# A minibinder against a putative pterin-4-alpha-carbinolamine dehydratase

The binder covered a patch of the target, a putative pterin-4-alpha-carbinolamine dehydratase, made up of a helix, a beta strand and the loops at either end of that strand. The helix offered hydrophobic side chains mixed with charged ones. The strand offered backbone groups free for hydrogen bonding, with histidines at one end and a tyrosine at the other.

Target sequence: MSEQLPDLDIQRALGKLPGWARRGNALVKTYKFRTFRAGIDFVDRAAAVADRMEHHPDIDIRYTKITCTLSTHDAGGITQKDLTLAGELDGLAGEQLA

Starting binder, 67 residues: QRPPPRPGLTLRFSNGSSNEDHEAALLRLLDTLAANASPENRRAIERAKRAVRRTRLREPVEVPLRN

All structures and binding outcomes here were computed, and none was measured.

In the starting model, the binder's first strand paired with the target's strand through backbone hydrogen bonds to target I59 and I61. The binder's first helix lay against target F36, I40 and Y63. In each round, a script made changes to the parent, meaning the best design up to that point, and the variant was compared with that parent.

## The binder helix beside target F36 and R37

In round 1, the L26F variant showed essentially unchanged predicted binding. L26, in the binder's first helix, had only grazed target F36, and the phenylalanine made similarly faint contact with target I40 and I61. The larger ring apparently found no snug place on this surface. The parent was kept.

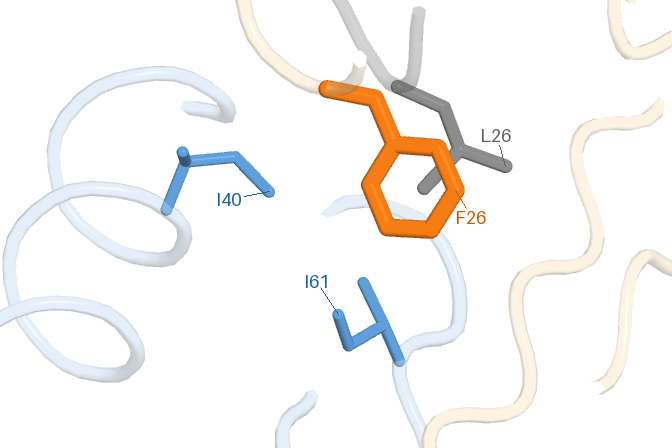
L26F beside target I40 and I61, with the old side chain in gray, the new one in orange and the target's residues in blue. These views use one predicted model apiece and draw its polar contacts as dashes; some don't hold up in repeat predictions, and the text doesn't count them.

Carrying A25T/P64A in round 2, the binder was predicted to outperform the parent by a wide margin. In the helix, A25 had rested on target F36 alone, whereas the larger, branched threonine also reached R37 and I40. Binder D21 gained a salt bridge to target R37. Position 64, in the binder's second strand, had no lasting target contact before or after. The contacts suggested fuller packing at position 25, but neither change was tested alone. Both were carried forward.

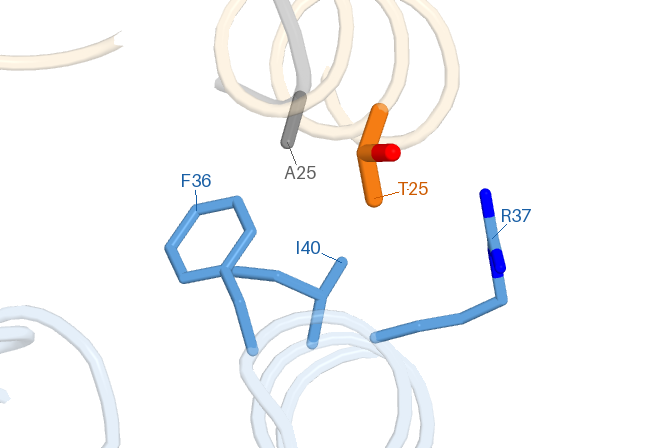
A25T with target F36, R37 and I40.

Round 3 tested D21L, and the computed verdict was strongly detrimental. The aspartate in the binder helix had paired with the positive charge of target R37, while leucine found no regular partner. Binder S14 also lost its hydrogen bond to target D60. An acidic side chain probably suited the neighborhood of this arginine better than a hydrophobic one, and D21 stayed.

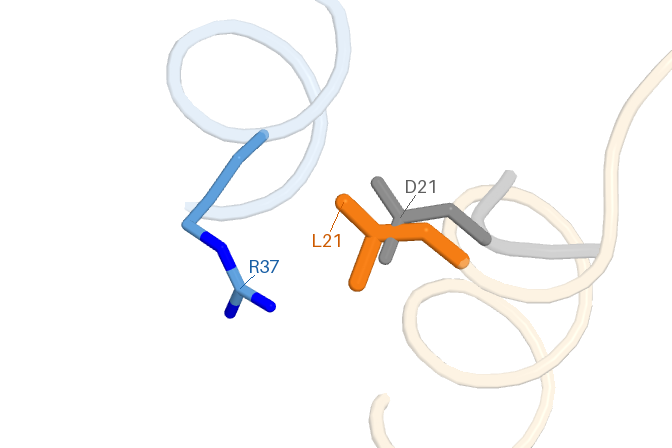
D21L with target R37.

## Around target H56 and the paired strands

The L9I variant of round 4 showed far poorer predicted binding and was dropped. L9, on the binder's first strand, had nestled against target H56, P57 and I59. Isoleucine kept H56 and I59 but exchanged P57 for A47. Farther along, binder S14 switched its hydrogen bond from target D60 to R62, and binder N15 lost its bond to the backbone of target Y63. Isoleucine branches closer to the backbone than leucine, so the penalty plausibly came from shape.

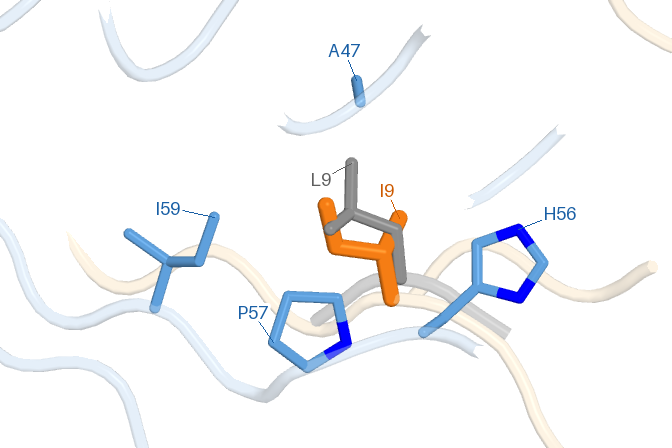
L9I among target A47, H56, P57 and I59.

With N67Q in round 5, the binder was expected to bind better than the parent, and the change was kept. The asparagine at the binder's C terminus had hydrogen-bonded to target H56. Glutamine, one methylene longer, lay against that histidine instead, and the extra reach may have let it settle more comfortably. The gain came despite loss of the hydrogen bond between binder S14 and target D60.

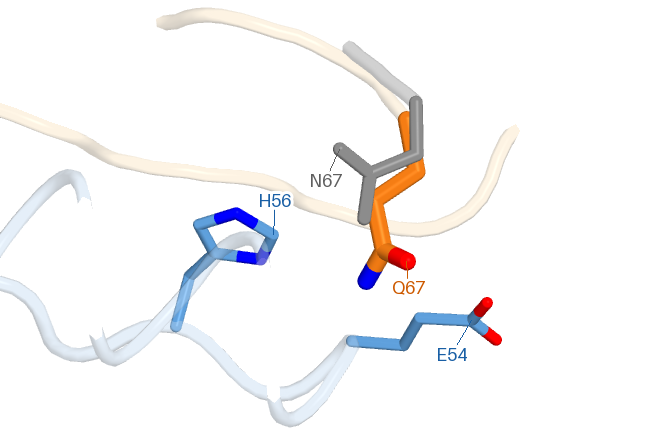
N67Q with target E54 and H56.

For G8Y/R12H in round 6, the modelled effect was very harmful. Both positions lay on the binder's first strand. Y8, like the glycine, only skimmed the target around H56 and P57. R12 had made backbone hydrogen bonds to target I59 and I61 and a salt bridge to D60, whereas H12 merely leaned on D60 and R62. The binder shifted, and its S14 lost a backbone bond to target I61. Disrupted strand pairing was a likely cause, and the pair was discarded.

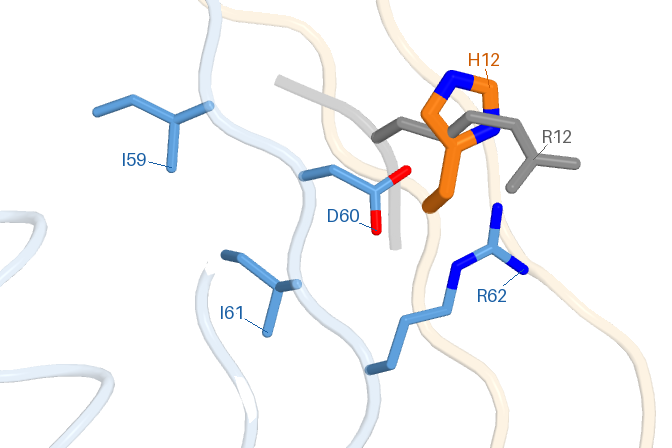
R12H with target I59, D60, I61 and R62.

In round 7, the G8K variant showed much weaker predicted binding. Glycine had brushed target H56 and P57, and lysine added only a slight touch on D58, so the contacts did not explain the loss. Glycine can adopt backbone conformations that other residues find costly, which might have mattered for both lysine and tyrosine here. The binder kept G8.

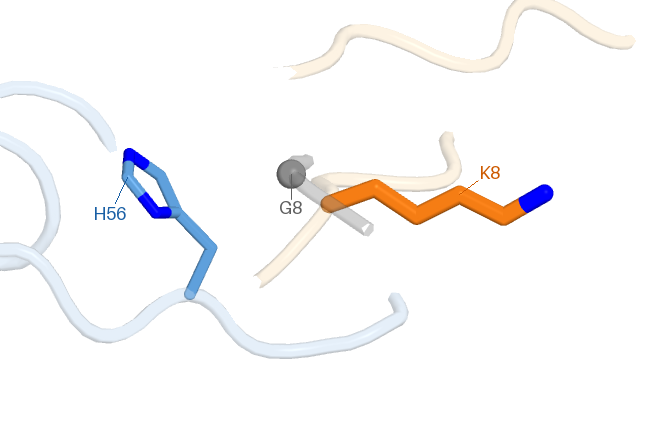
G8K beside target H56.

## The binder helix from target Y63 to D44

Bearing H22F/L29I in round 8, the binder was predicted to fall far short of the parent. In the parent's helix, H22 had sat against target F36 and Y63, and L29 against target I40, V43 and D44. The variant could not be placed reliably on the target, so its new contacts were unknown. Neither change was retained.

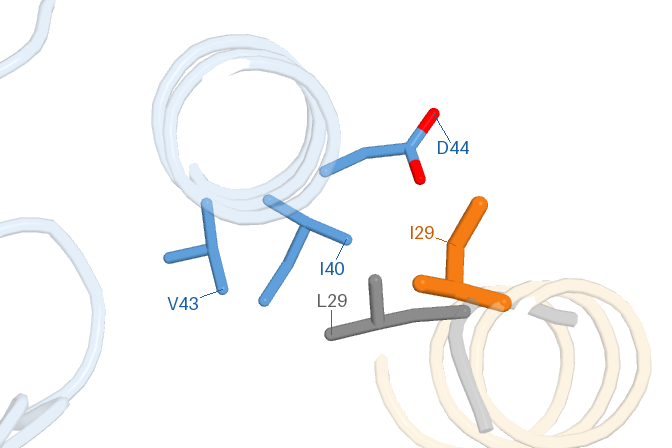
L29I with target I40, V43 and D44, the variant laid onto the parent's pose.

Round 9 tried H22I/L29I, and the computed verdict was severely detrimental. Once more, no trustworthy bound arrangement emerged to compare with the parent's helix contacts. Both variants had put a hydrophobic residue at binder position 22 and a beta-branched one, generally less favorable in a helix than leucine, at position 29. Either could have been responsible, and the parent stood.

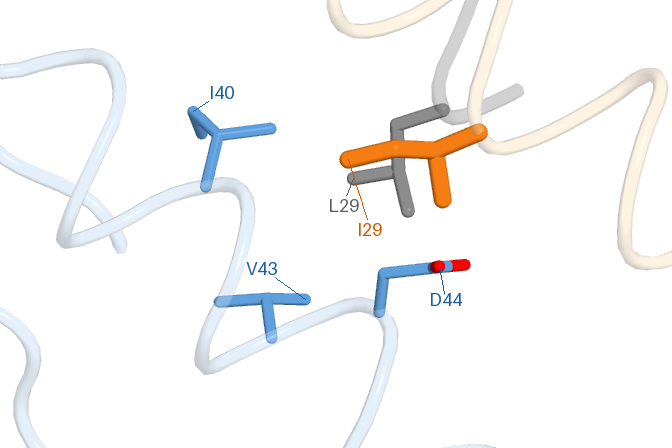
L29I with target I40, V43 and D44.

## The binder strand and the loops

The R6T/L11I variant in round 10 showed far poorer modelled binding and was set aside. R6, in the binder's opening loop, had lightly touched target E54 and D74, while threonine made no sustained contact. On the binder strand, L11 had fitted against target V43, I59 and I61, but isoleucine held only I61. Thinner packing between the target's helix and strand was a reasonable explanation, although R6T may have contributed.

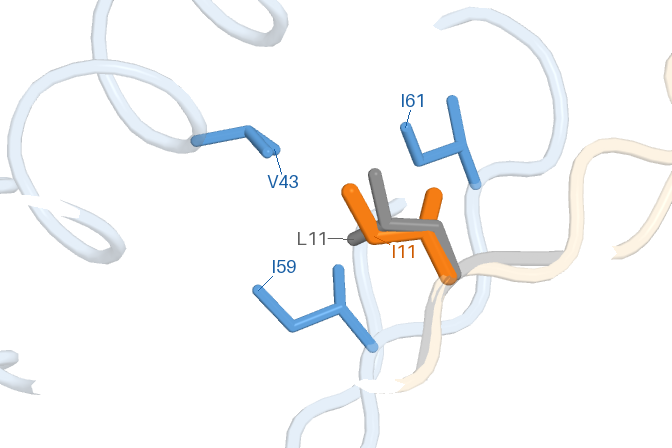
L11I with target V43, I59 and I61.

With N15W/Q67E in round 11, the binder was predicted to underperform the parent. In the loop after the binder's first strand, tryptophan replaced the hydrogen bond from N15 to the backbone of target Y63 with packing across target F36, I61, R62 and Y63. At the binder's terminus, E67 stayed against target H56 and added a hydrogen bond to it. These richer contacts did not account for the decline, and neither change was kept.

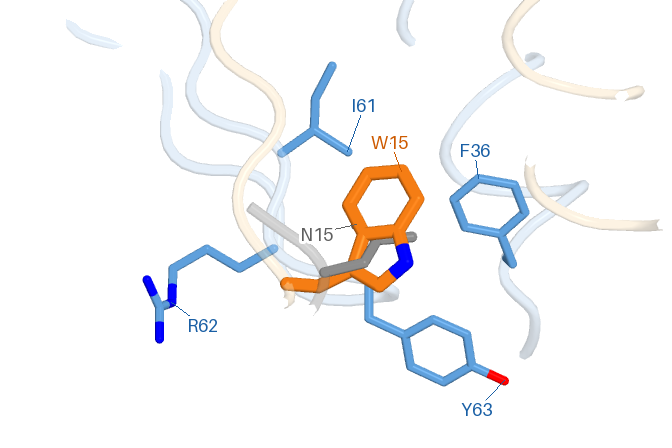
N15W among target F36, I61, R62 and Y63.

Round 12 tested P7Q, which was computed to be of little consequence. The proline in the binder's opening loop had rested on target H73, whereas glutamine made only glancing contact with target H55, H56, T72 and H73. That proline contact therefore seemed dispensable, but the parent remained in place.

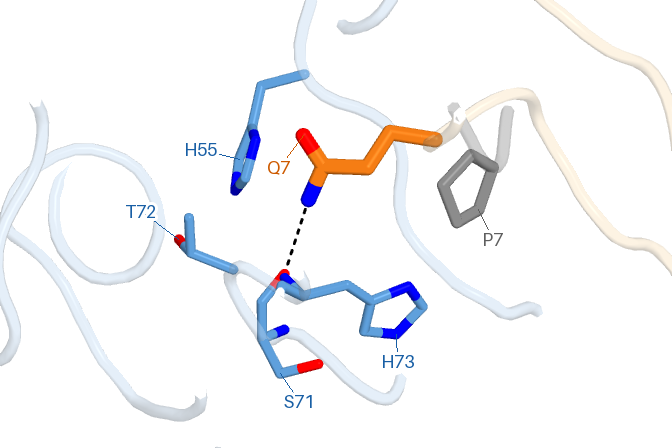
P7Q near target H55, S71, T72 and H73.

## The aromatic patch at target F36 and Y63

In round 13, the H22Q/L26V variant showed better predicted binding and became the parent. In the binder helix, Q22 preserved the histidine's contacts with target F36 and Y63. V26 settled against target F36, where the parent's leucine had made no persistent contact. A polar residue at 22 with a compact hydrophobic one at 26 may have fitted the aromatic rings more closely, though their separate effects were unknown.

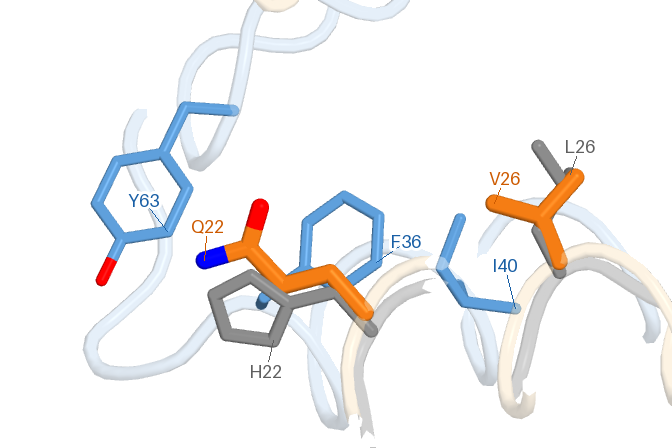
H22Q/L26V with target F36, I40 and Y63.

Carrying N15K/R28L in round 14, the binder was expected to bind far less well than the parent. Binder N15 had contacted target F36 and hydrogen-bonded to the backbone of Y63, and lysine did neither. In the helix, R28L removed a positive charge close to target R37 but supplied no contact in return. Binder D21 also lost its salt bridge to R37, and binder L11 its contact with target V43. Any relief of charge repulsion was apparently outweighed, and both changes were dropped.

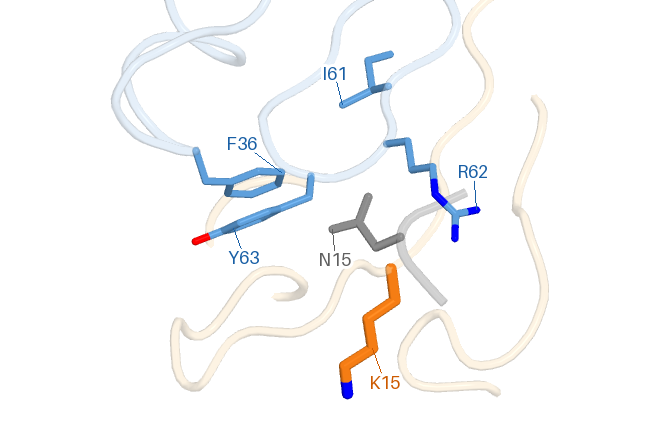
N15K with target F36, I61, R62 and Y63.

## Across the target's helix and strand

For L9G/L29F in round 15, the predicted effect was strongly unfavorable. Binder L9 had engaged target A47, H56, P57 and I59, while glycine, with no side chain, hardly reached the surface. Nearby, binder L11 lost target V43 and I61. In the binder helix, F29 met the same target residues as leucine had: I40, V43 and D44. Lost packing along the strand was a plausible cause, but crowding by the ring could not be excluded. The parent was retained.

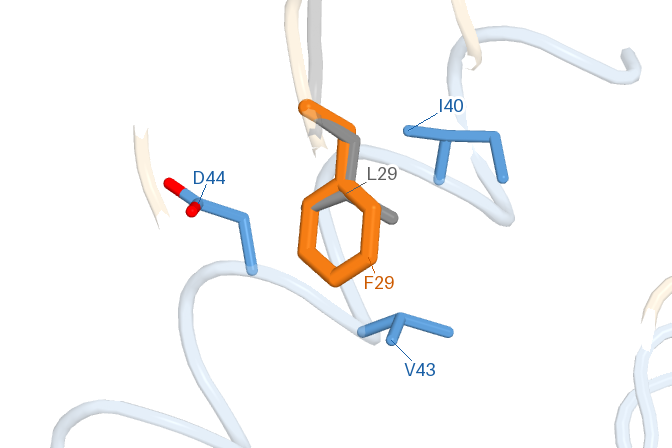
L29F against target I40, V43 and D44.

The L9I/D21K variant of round 16 showed much poorer computed binding and was not kept. On the binder strand, I9 held target A47 and H56 but gave up P57 and I59. In the binder helix, K21 lost the salt bridge to target R37 and carried the same charge as that former partner. The result agreed with the single changes at these positions in rounds 3 and 4, without showing which mattered more here.

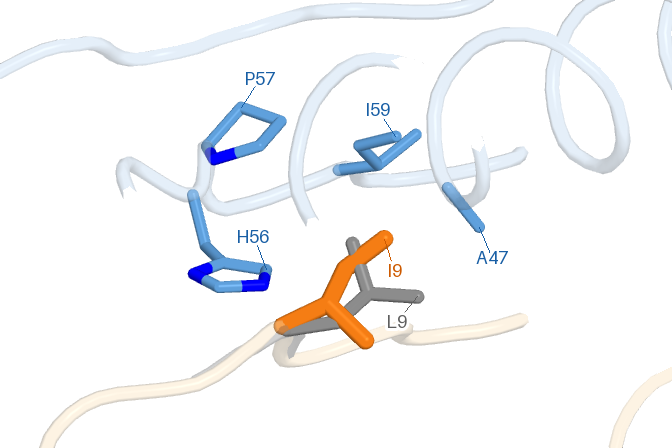
L9I with target A47, H56, P57 and I59.

With N15L/T32S in round 17, the binder was predicted to outperform the parent, and both changes were carried forward. In the binder loop, L15 gave up the asparagine's hydrogen bond to target Y63 and lay against target F36 and I61. In the binder helix, T32 had scarcely met target D44, whereas serine hydrogen-bonded to it. A moderately sized hydrophobic group on a nonpolar patch and a better-placed hydroxyl could each have helped. The gain came even though binder R12 lost its salt bridge to target D60.

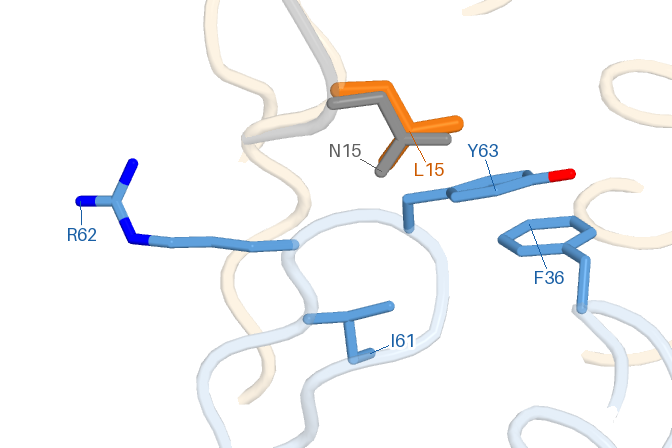
N15L among target F36, I61, R62 and Y63.

Round 18 tested T25Q, and the modelled verdict was roughly neutral. T25, in the binder helix, had contacted target F36 and I40. Glutamine lay along F36 and R37 and hydrogen-bonded to the R37 backbone. Binder S14 gained a hydrogen bond to target D60, and the backbones of binder L15 and S17 bonded to target Y63. Against that, binder D21 lost its salt bridge and binder Q67 its bond to the backbone of target E54. Gains and losses may have cancelled, and T25 stayed.

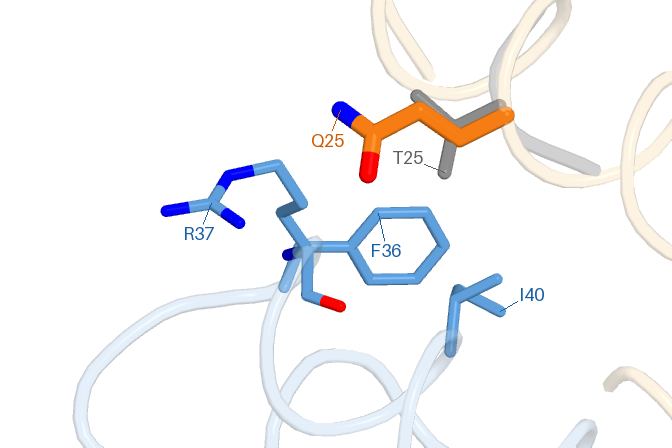
T25Q with target F36, R37 and I40.

## The whole interface

The best design was the one from round 17, which differed from the start by N15L/H22Q/A25T/L26V/T32S/P64A/N67Q. It was predicted to bind far better than the starting binder, and its interface was modelled with confidence.

Final binder: QRPPPRPGLTLRFSLGSSNEDQEATVLRLLDSLAANASPENRRAIERAKRAVRRTRLREPVEVALRQ

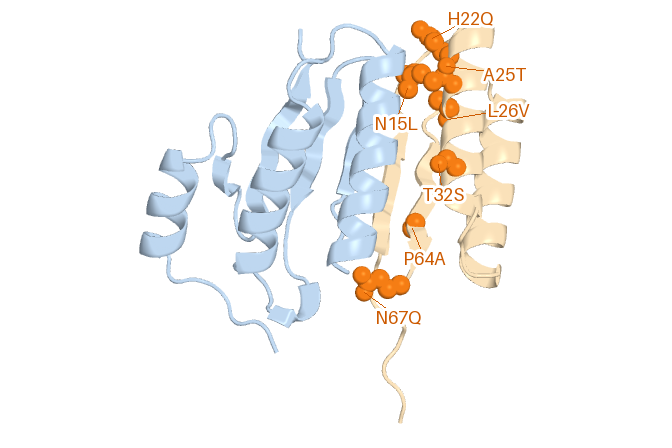
The whole final complex, with the target in pale blue, the binder in pale orange and the side chains that differ from the start as orange spheres.

The predictions favored a binder whose backbone at T10, R12 and S14 paired with target I59 and I61. Along that strand they favored glycine at 8 and leucine at 9, the latter reaching target A47, H56, P57 and I59. Leucines at binder positions 11 and 15 extended the hydrophobic cover to target V43, I61 and F36, although the evidence for those came from paired changes. At binder position 67, glutamine was preferred to asparagine beside target H56.

On the binder helix, the favored arrangement put aspartate at 21 near target R37, glutamine at 22 against F36 and Y63, and threonine or glutamine at 25 with valine at 26 over F36. Leucine at 29 covered target I40, V43 and D44, and serine at 32 offered a hydroxyl to D44. Most of these helix preferences also rested on paired changes.

The predictions argued most directly against lysine at binder position 8, isoleucine at 9 and leucine at 21. Less certainly, they disfavored isoleucine at 11, histidine at 12, lysine or tryptophan at 15, and a hydrophobic residue at 22 combined with isoleucine at 29. Overall they favored intact strand pairing, flanked by hydrophobic side chains of well-matched shape and by polar partners for target R37 and D44.